# Substitutions in an antibody Fv against a Niabella outer membrane beta-barrel protein

The target, an outer membrane beta-barrel protein from Niabella (possibly one domain of it), whose residues carry no prefix: MTKKYLLLTIAIACCYPSHAQIFEPDYSKLRVAVSGGYAYRLGKKPSGDPYFRDISQGPVFNAGLIYFFNSKHGLGADYSLFSTAGSLASPSVLSNIKIAYFGASYHFRQPVFNEKAEWLSGIGVGYIGYRDQGWIDRVEGTIKGGSVGTFLATGIDFKIVKGLSAGIDINLYGGSLSSITRNGSTTELEGDNRESLTRVESVAGLRYNF

The starting Fv, numbered sequentially along its heavy (H:) and light (L:) chains: VH: EVQLVESGGGLVQPGGSLRLSCAASGFTYLLKIIHWVRQAPGKGLEWVGWIILIVGKTDYADSVKGRFTISADTSKNTAYLQMNSLRAEDTAVYYCARTEAGLDYWGQGTLVTVSS VL: DIQMTQSPSSLSASVGDRVTITCRASQDIRNYLAWYQQKPGKAPKLLIYSASSLYSGVPSRFSGSGSGTDFTLTISSLQPEDFATYYCQQYYKLPLTFGQGTKVEIK

Structure prediction before any mutation:
């Protein structure tokens, strides 16, 4: 039911041509973005613990594509990769953690600051995956898992030259693992034992509008 | 909130067996390592052993090797200490604790008394 | 196994005193040393990790120093709540080993 209303809303917006749409100034139809920055995971963790502090934050790299149906509304595909690492001494544990999101999204944009910038917001759904590749007591192994992922974004693009912008985004990703797999063995995680994949990030980068 | 809770302590005769549990809750990150540490009445702290929950790998102090077994249920973030062939010198408060930078979270402890 | 030797085994002090406790490892443990405080009937609490790093929520009057084999816990101005037993512990190699403890008593 909700998907039908979303498609109908988009179809109605696309099917209401006006003279403004025909005679509107050119608007960009495609936005390609790459960004980098830093993220913090929002799961509960022991206060002051260096290992959990280390694995709860790290750099992110984002890429995104948006197709705009009109000057304000678009659909996109989004990718985000969070990377971090942590270690323990006794027993020796090395963790190299990657949390990747890939999904589809709806975006809205609005000119601001006398059209020198654009405000953008987005909401999306997709897949969020977890991978911890490292050592546990000198035995190499990989822990994997995944879930449905959610995405919220807001940000501002500042125009540099025709087509090229620089921007800053604040993004929120959500997800929760209900199972993990290590070296072929799967373990179910129940109730409060689920691994949270929720994170907030701040990123900056370049956008190109066609 | 983060908690570790031990249970299963009690009175047992020499040569007997007892199983302790350590349940972790309030973590939203995978709990990887649980240690067992004991303290005899009026004495200092003694490391008993540990388990890496995801892998199931264990190690033990020499004083308990062959008599104690640590196991885990990773799905419940719970570790177990199976104590067999108990001796009077095993009388202690048994704590579970976890370590990433030292033993930073401890349970309340459970008393095991081995006496005839 | 790595033996940990604490000194002194007990001490008496007054509120406001500077207290120093030493810990010696039988071999080099780099900075993999922790200090704990334990009050009667309670589980130990972590004070210091990595020889000198203050654990979150621990008052700044506690400090740790040393590396290798010789380590020191210092309480700069003893408070009423600091009367307890203190343990050092190495986590460089298994088995984890503790010092014998130092009881800090009211003079």
């Amino acid at each position: 039911m909700t998907k039908k209303y979303l498609l109908l809303t988009i179809a109605i917006a696309c099917c209401y041509p006006s003279h403004a749409q025909i005679f509107e100034p050119d608007y960009s139809k495609l936005r390609v973005a790459v960004s980098g920055g830093y993220a913090y995971r929002l799961g509960k963790k022991p206060s002051g613990d260096p290992y959990f502090r280390d694995i709860s934050q790290g750099p992110v790299f984002n890429a995104g594509l948006i197709y705009f149906f009109n000057s304000k509304h678009g659909l996109g595909a989004d990718y985000s990769l969070f990377s971090t690492a942590g270690s323990l001494a006794s027993p020796s544990v090395l963790s190299n953690i990657k949390i990747a999101y890939f999904g589809a999204s709806y975006h809205f944009r609005q000119p601001v600051f006398n059209e020198k910038a654009e405000w953008l917001s987005g909401i999306g759904v997709g897949y969020i995956g977890y991978r911890d590749q490292g050592w546990i007591d000198r035995v190499e192994g990989t822990i994997k898992g995944g879930s449905v992922g959610t995405f919220l974004a807001t940000g501002i693009d500042f125009k540099i030259v025709k087509g090229l912008s620089a921007g800053i985004d604040i993004n929120l990703y959500g997800g929760s693992l209900s199972s993990i797999t290590r070296n072929g063995s799967t373990t179910e995680l129940e109730g409060d034992n689920r691994e949270s994949l929720t994170r907030v990030e701040s990123v900056a980068g370049l956008r190109y509008n066609f | 909130e983060v908690q570790l809770v031990e249970s299963g302590g009690g009175l047992v005769q020499p040569g007997g067996s007892l199983r302790l549990s350590c349940a972790a809750s309030g973590f939203t990150y995978l709990l990887k390592i649980i240690h067992w540490v004991r303290q005899a009445p009026g004495k200092g702290l003694e490391w008993v052993g540990w388990i890496i929950l995801i892998v199931g790998k264990t190690d033990y102090a020499d004083s308990v090797k062959g008599r104690f077994t640590i196991s885990a249920d990773t799905s419940k973030n719970t570790a177990y200490l199976q104590m067999n062939s108990l001796r009077a010198e095993d009388t202690a408060v048994y704590y579970c604790a976890r370590t990433e930078a030292g033993l930073d979270y401890w349970g309340q402890g459970t008393l095991v008394t081995v006496s005839s | 196994d790595i033996q940990m030797t604490q000194s002194p085994s007990s001490l008496s002090a007054s509120v406001g005193d500077r207290v120093t406790i030493t810990c010696r490892a039988s071999q080099d443990i780099r900075n993999y040393l922790a200090w704990y405080q334990q009050k009667p009937g309670k589980a130990p609490k972590l004070l210091i990790y990595s020889a000198s790093s203050l654990y979150s929520g621990v008052p700044s009057r506690f400090s740790g120093s040393g590396s290798g084999t010789d380590f020191t816990l210092t309480i700069s101005s003893l408070q009423p709540e600091d009367f307890a037993t203190y343990y050092c512990q190495q986590y460089y190699k298994l088995p984890l080993t503790f010092g014998q403890g130092t009881k800090v008593e009211i003079k």

Every structure and binding outcome here came from computer prediction, not from measurement.

Step 1. Honestly, L:Tyr92→Phe looked like a wash for predicted binding. The tyrosine in CDR-L3 had only grazed Ala89 and Ser90, and the phenylalanine made a backbone hydrogen bond to Ser90. That bond needed no particular side chain, and the missing hydroxyl had apparently contributed little. The starting design stayed.

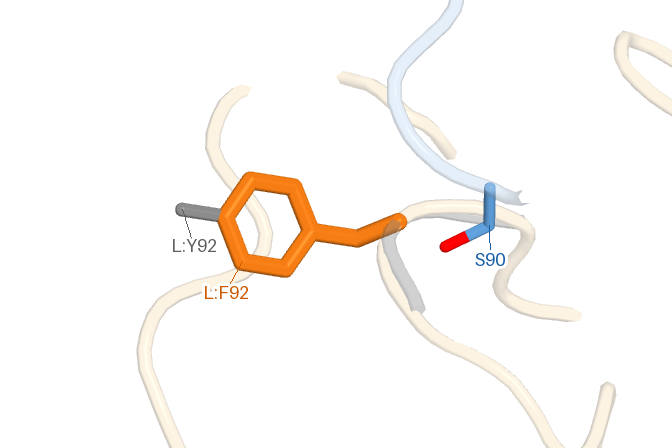
L:Tyr92→Phe near Ser90, with the old binder laid onto the new pose, the old side chain gray, the new one orange and target residues blue. Here and below, any dashes link polar atoms that lie close in one sampled model; only those that persist from model to model count as bonds in the text.

Step 2. Here was my read on H:Tyr29→Ile: probably a loss in predicted affinity. This CDR-H1 tyrosine had rested against Arg41, Gly43, Lys44, Phe52, Ile55 and Ser56, whereas the variant could not be placed reliably on the target. A short, branched side chain presumably could not span that mixed polar and greasy surface. The tyrosine was kept.

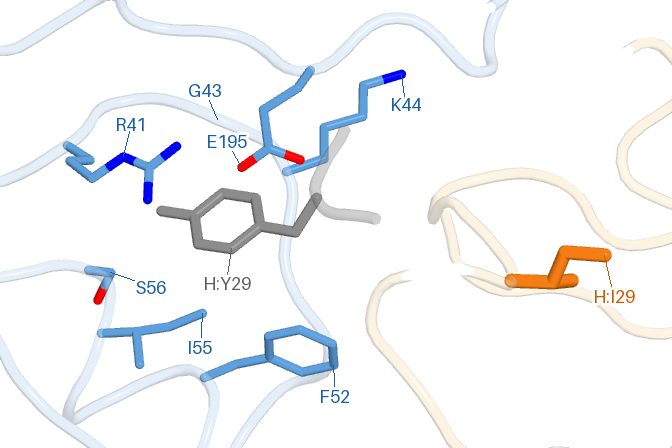
H:Tyr29→Ile laid onto the earlier pose, among Arg41, Lys44, Phe52 and Ile55.

Step 3. For H:Tyr29→Met with H:Ile52→Tyr, the predicted binding verdict was unfavorable. The pair removed the ring from CDR-H1 and put a bulky one into CDR-H2, where isoleucine had lain against Pro91 and Ile136. No trustworthy pose emerged, so neither substitution could be blamed individually. Both were dropped.

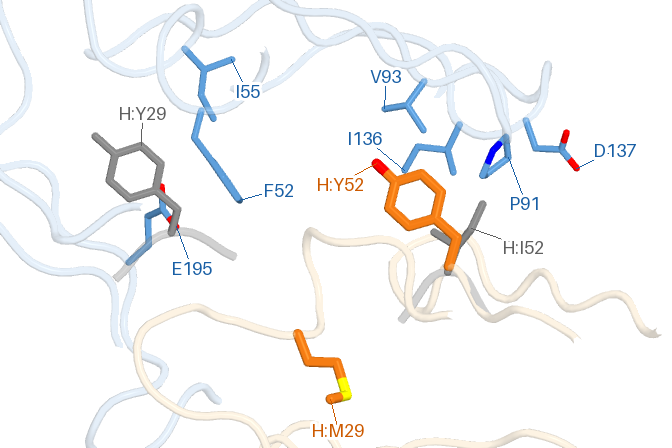
H:Tyr29→Met and H:Ile52→Tyr laid onto the earlier pose, with Phe52, Ile55, Pro91 and Ile136.

Step 4. Honestly, H:Tyr29→Leu looked like a setback for predicted binding. The tyrosine's broad contact around Lys44 and Phe52 again gave way to an uncertain placement. Three aliphatic replacements had now fared poorly, which suggested that hydrophobicity alone was not enough here. The starting design remained the best design so far.

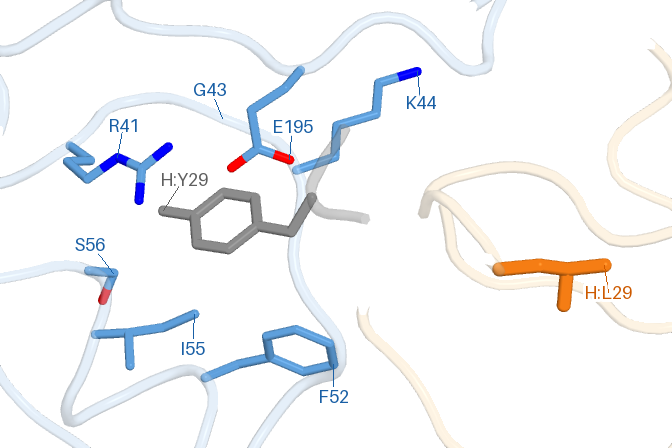
H:Tyr29→Leu laid onto the earlier pose, beside Arg41, Lys44, Phe52 and Ile55.

Step 5. My read on H:Lys57→Ser was a large gain in predicted affinity. The CDR-H2 lysine had formed a salt bridge with Asp137 and a hydrogen bond to its backbone. Serine gave up the charge pairing but still touched and hydrogen-bonded to Asp137. The binder also moved: H:Leu31 met Phe52 and H:Trp50 met Ser90, while H:Phe27 left Pro46 and H:Thr28 rearranged its hydrogen bonds. Exposed salt bridges often add little, and the shorter side chain may have let the whole Fv seat better. This became the best design so far.

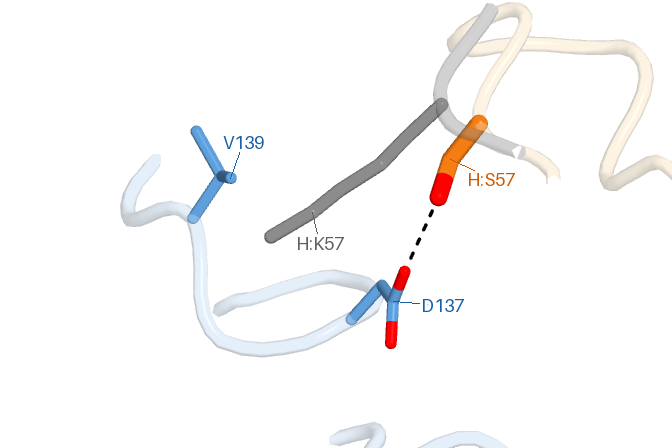
H:Lys57→Ser next to Asp137 and Val139.

Step 6. Looking at H:Ser57→Gly with L:Tyr32→Val, the computed verdict was favorable. Glycine scarcely reached Asp137, and valine in CDR-L1 lost the tyrosine's contact with Ala89. The gains lay elsewhere, at Asp49, which acquired hydrogen bonds from the H:Gly102 backbone and L:Ser50, plus contact with L:Tyr49. Trimming the side chains may have let the binder settle around this aspartate, though neither substitution was tested alone. Both were carried forward.

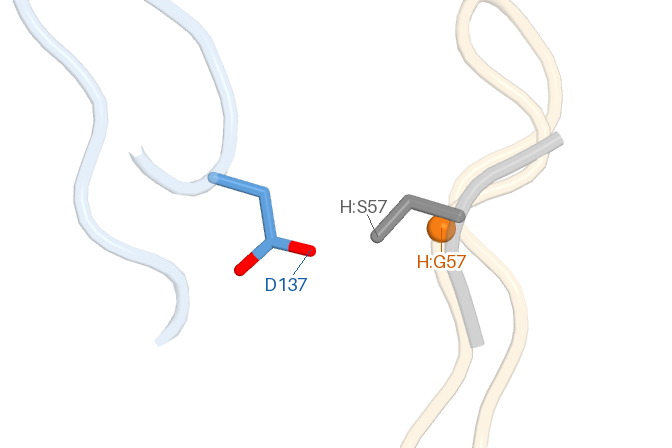
H:Ser57→Gly beside Asp137.

Step 7. Honestly, L:Tyr49→Leu looked like a long stride backward in predicted binding. This framework tyrosine had hydrogen-bonded to the Gly48 backbone and leaned on both Gly48 and Asp49. Leucine retained only the contact with Gly48, and across the interface H:Tyr29 lost its bond to the Lys45 backbone. Glycine leaves its backbone exposed, which probably suited a flat ring with a hydroxyl. The substitution was discarded.

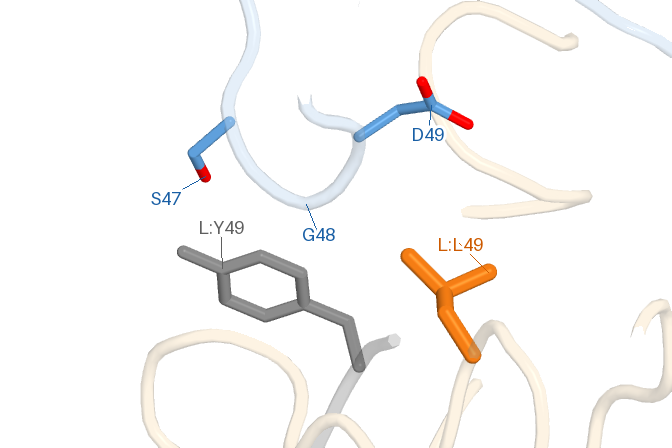
L:Tyr49→Leu against Ser47, Gly48 and Asp49.

Step 8. My read on H:Glu100→Gln was a steep loss in predicted affinity. The CDR-H3 glutamate had touched Phe52 and shared a backbone-to-backbone hydrogen bond with Asp49. Glutamine only brushed Asp49, the binder shifted, and H:Tyr29 lost its bonds to the Lys45 and Phe52 backbones. Removing a negative charge near an aspartate might have seemed helpful, and the contacts did not explain why so conservative a change moved the pose. Glutamate stayed.

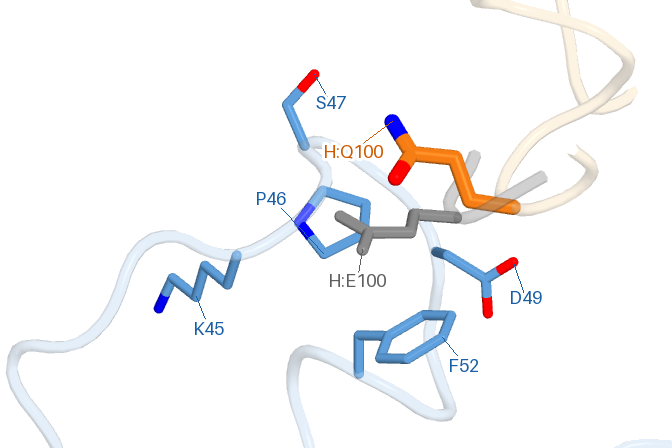
H:Glu100→Gln with Lys45, Asp49 and Phe52.

Step 9. For L:Tyr49→Phe with L:Tyr92→Ser, the modelled verdict was unfavorable. Like leucine before it, phenylalanine touched Gly48 but lost the hydrogen bond and the contact with Asp49. Serine gave up the packing against Ala89. Asp49 also lost its bonds to H:Gly102, L:Ser50 and L:Tyr91. This fitted a role for the L:Tyr49 hydroxyl, although the second substitution may have contributed. Neither was kept.

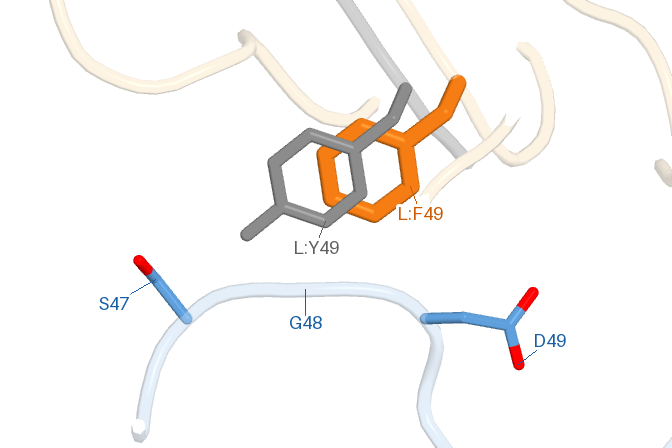
L:Tyr49→Phe beside Ser47, Gly48 and Asp49.

Step 10. Honestly, H:Ile52→Val with H:Gly102→Tyr looked like a major setback for predicted binding. Isoleucine had bridged Pro91, Ile136 and Asp137, but the shorter valine reached only Pro91. In CDR-H3, tyrosine replaced the glycine's backbone bond to Asp49 with a bond to the Gly48 backbone. H:Tyr29 again lost both backbone partners. Thinner packing or added bulk could each have been responsible, and both substitutions were dropped.

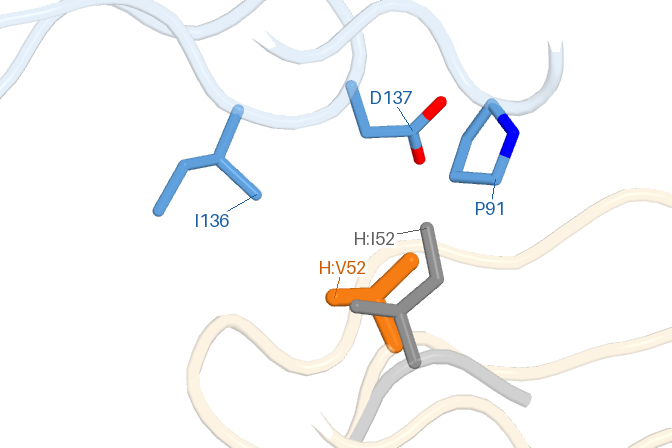
H:Ile52→Val facing Pro91, Ile136 and Asp137.

Step 11. Here was my read on H:Ile52→Arg: probably a large loss in predicted affinity. Arginine kept contact with Ile136 but lost Pro91 and Asp137, forming no salt bridge with the latter. H:Lys32 found Asn193, while H:Tyr29 lost its bonds to Lys45 and Phe52. Together with the tyrosine and valine variants, this suggested that the site suited a nonpolar side chain of about isoleucine's size. Isoleucine stayed.

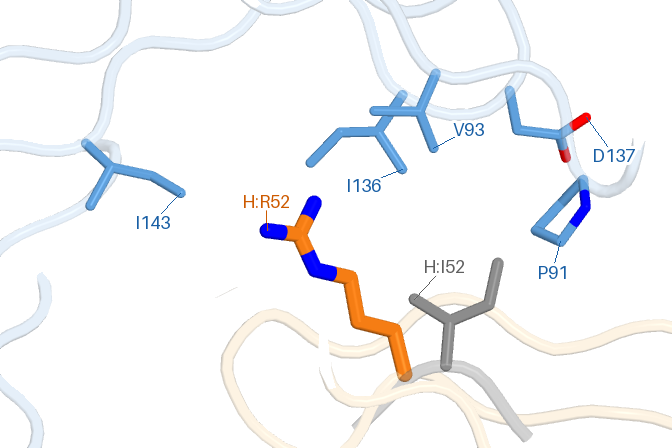
H:Ile52→Arg among Pro91, Val93, Ile136 and Asp137.

Step 12. Looking at L:Arg30→Phe, the predicted verdict was strongly unfavorable. The CDR-L1 arginine had merely skimmed Ala89, and phenylalanine made no lasting contact. Yet the heavy chain lost its contacts from H:Leu31 to Phe52 and from H:Trp50 to Ser90, along with the H:Glu100 bond to Asp49. The local contacts could not account for so large an effect. Arginine was retained.

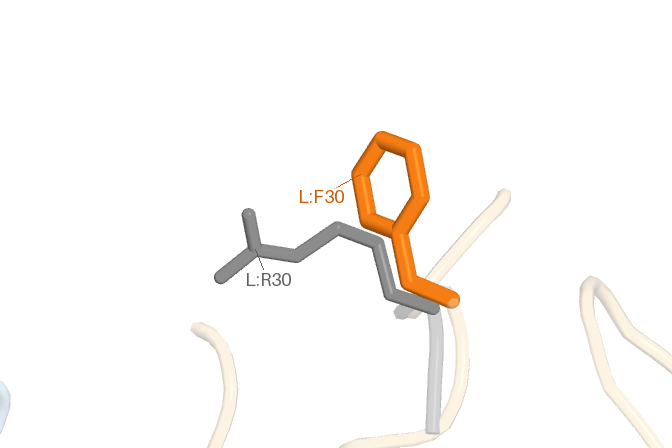
L:Arg30→Phe with the old binder laid onto the new pose and no target residue near enough to draw.

Step 13. Honestly, H:Leu30→Ala looked like a big move backward in predicted binding. The CDR-H1 leucine had nestled against Tyr130 and Glu195, whereas alanine made only glancing contact with these and Ile180. Neighboring H:Thr28 and H:Tyr29 lost hydrogen bonds to the backbone or side of the Lys44–Phe52 stretch. Leucine's bulk probably filled this patch and steadied the loop, and it was kept.

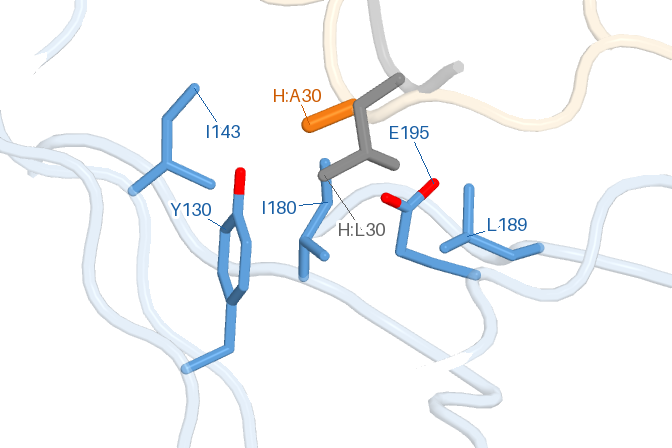
H:Leu30→Ala near Tyr130, Ile180 and Glu195.

Step 14. My read on H:Thr99→Gln was a probable gain in predicted affinity. The CDR-H3 threonine had hardly touched Phe52, while glutamine hydrogen-bonded to the Ser90 backbone. Its longer arm and polar amide apparently reached a partner that threonine could not, without sacrificing an important contact. This became the best design so far.

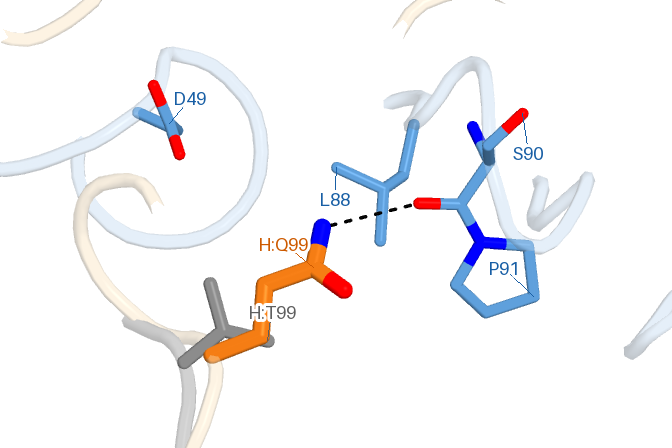
H:Thr99→Gln with Asp49, Leu88, Ser90 and Pro91.

Step 15. For H:Tyr29→Phe with H:Leu31→Phe, the computed verdict was strongly unfavorable. Tyrosine had touched Lys44, Phe52 and Ile55 and bonded to the Lys45 and Phe52 backbones, while leucine had fitted against Tyr51, Phe52 and Val93. Both phenylalanines ended up elsewhere, H:Phe29 making a backbone bond to Asn193 and H:Phe31 lying against Glu195. The missing hydroxyl, the extra bulk or both may have displaced CDR-H1. The pair was discarded.

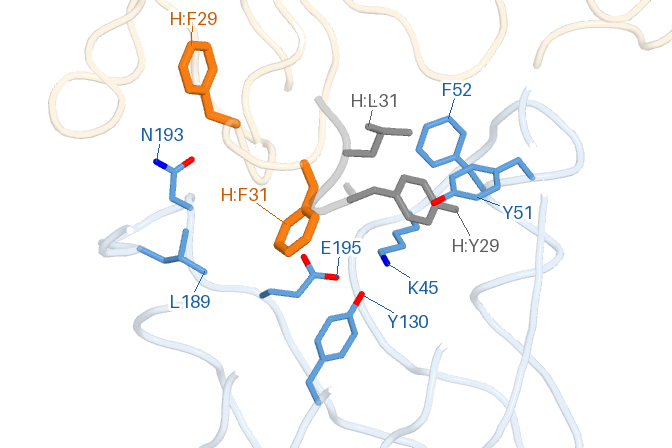
H:Tyr29→Phe and H:Leu31→Phe with Lys45, Phe52, Asn193 and Glu195.

The best design overall came from step 14 and carried H:Lys57→Gly, H:Thr99→Gln and L:Tyr32→Val. It was predicted to bind far better than the starting design, with a confidently modelled interface.

Its sequence: VH: EVQLVESGGGLVQPGGSLRLSCAASGFTYLLKIIHWVRQAPGKGLEWVGWIILIVGGTDYADSVKGRFTISADTSKNTAYLQMNSLRAEDTAVYYCARQEAGLDYWGQGTLVTVSS VL: DIQMTQSPSSLSASVGDRVTITCRASQDIRNVLAWYQQKPGKAPKLLIYSASSLYSGVPSRFSGSGSGTDFTLTISSLQPEDFATYYCQQYYKLPLTFGQGTKVEIK

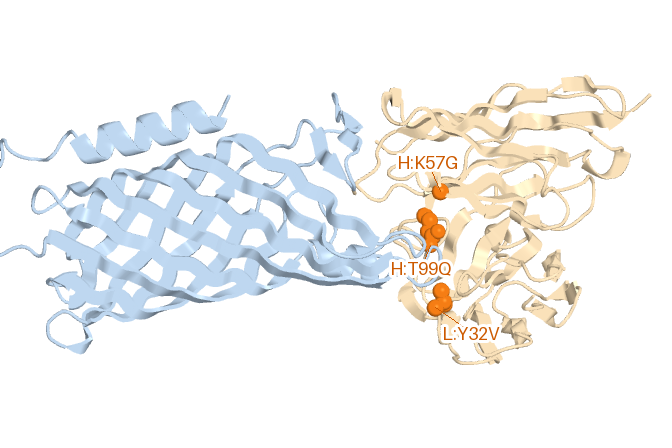
The whole final complex, with the target pale blue, the binder pale orange and side chains that differ from the start as orange spheres.

Against this target, the predictions favored a CDR-H1 anchored by tyrosine at H:29, its ring on Phe52 and Ile55 and its hydroxyl available to the target backbone. They favored leucines beside it, H:Leu30 against Tyr130 and H:Leu31 against Tyr51, Phe52 and Val93, with a medium-sized nonpolar H:Ile52 between Pro91 and Ile136. The Gly48–Asp49 loop was best served by hydrogen bonds from L:Tyr49, L:Ser50, L:Tyr91 and the backbones of H:Glu100 and H:Gly102. A small residue at H:57 and a glutamine reaching Ser90 from H:99 were also preferred.

The predictions argued against removing the hydroxyl-bearing rings at H:29 and L:49, shrinking H:Leu30, or replacing H:Ile52 with arginine. They also disfavored the lysine at H:57, despite its salt bridge to Asp137. Even H:Glu100→Gln and L:Arg30→Phe proved costly in the models, so neither chemical similarity nor sparse contact marked a substitution as safe.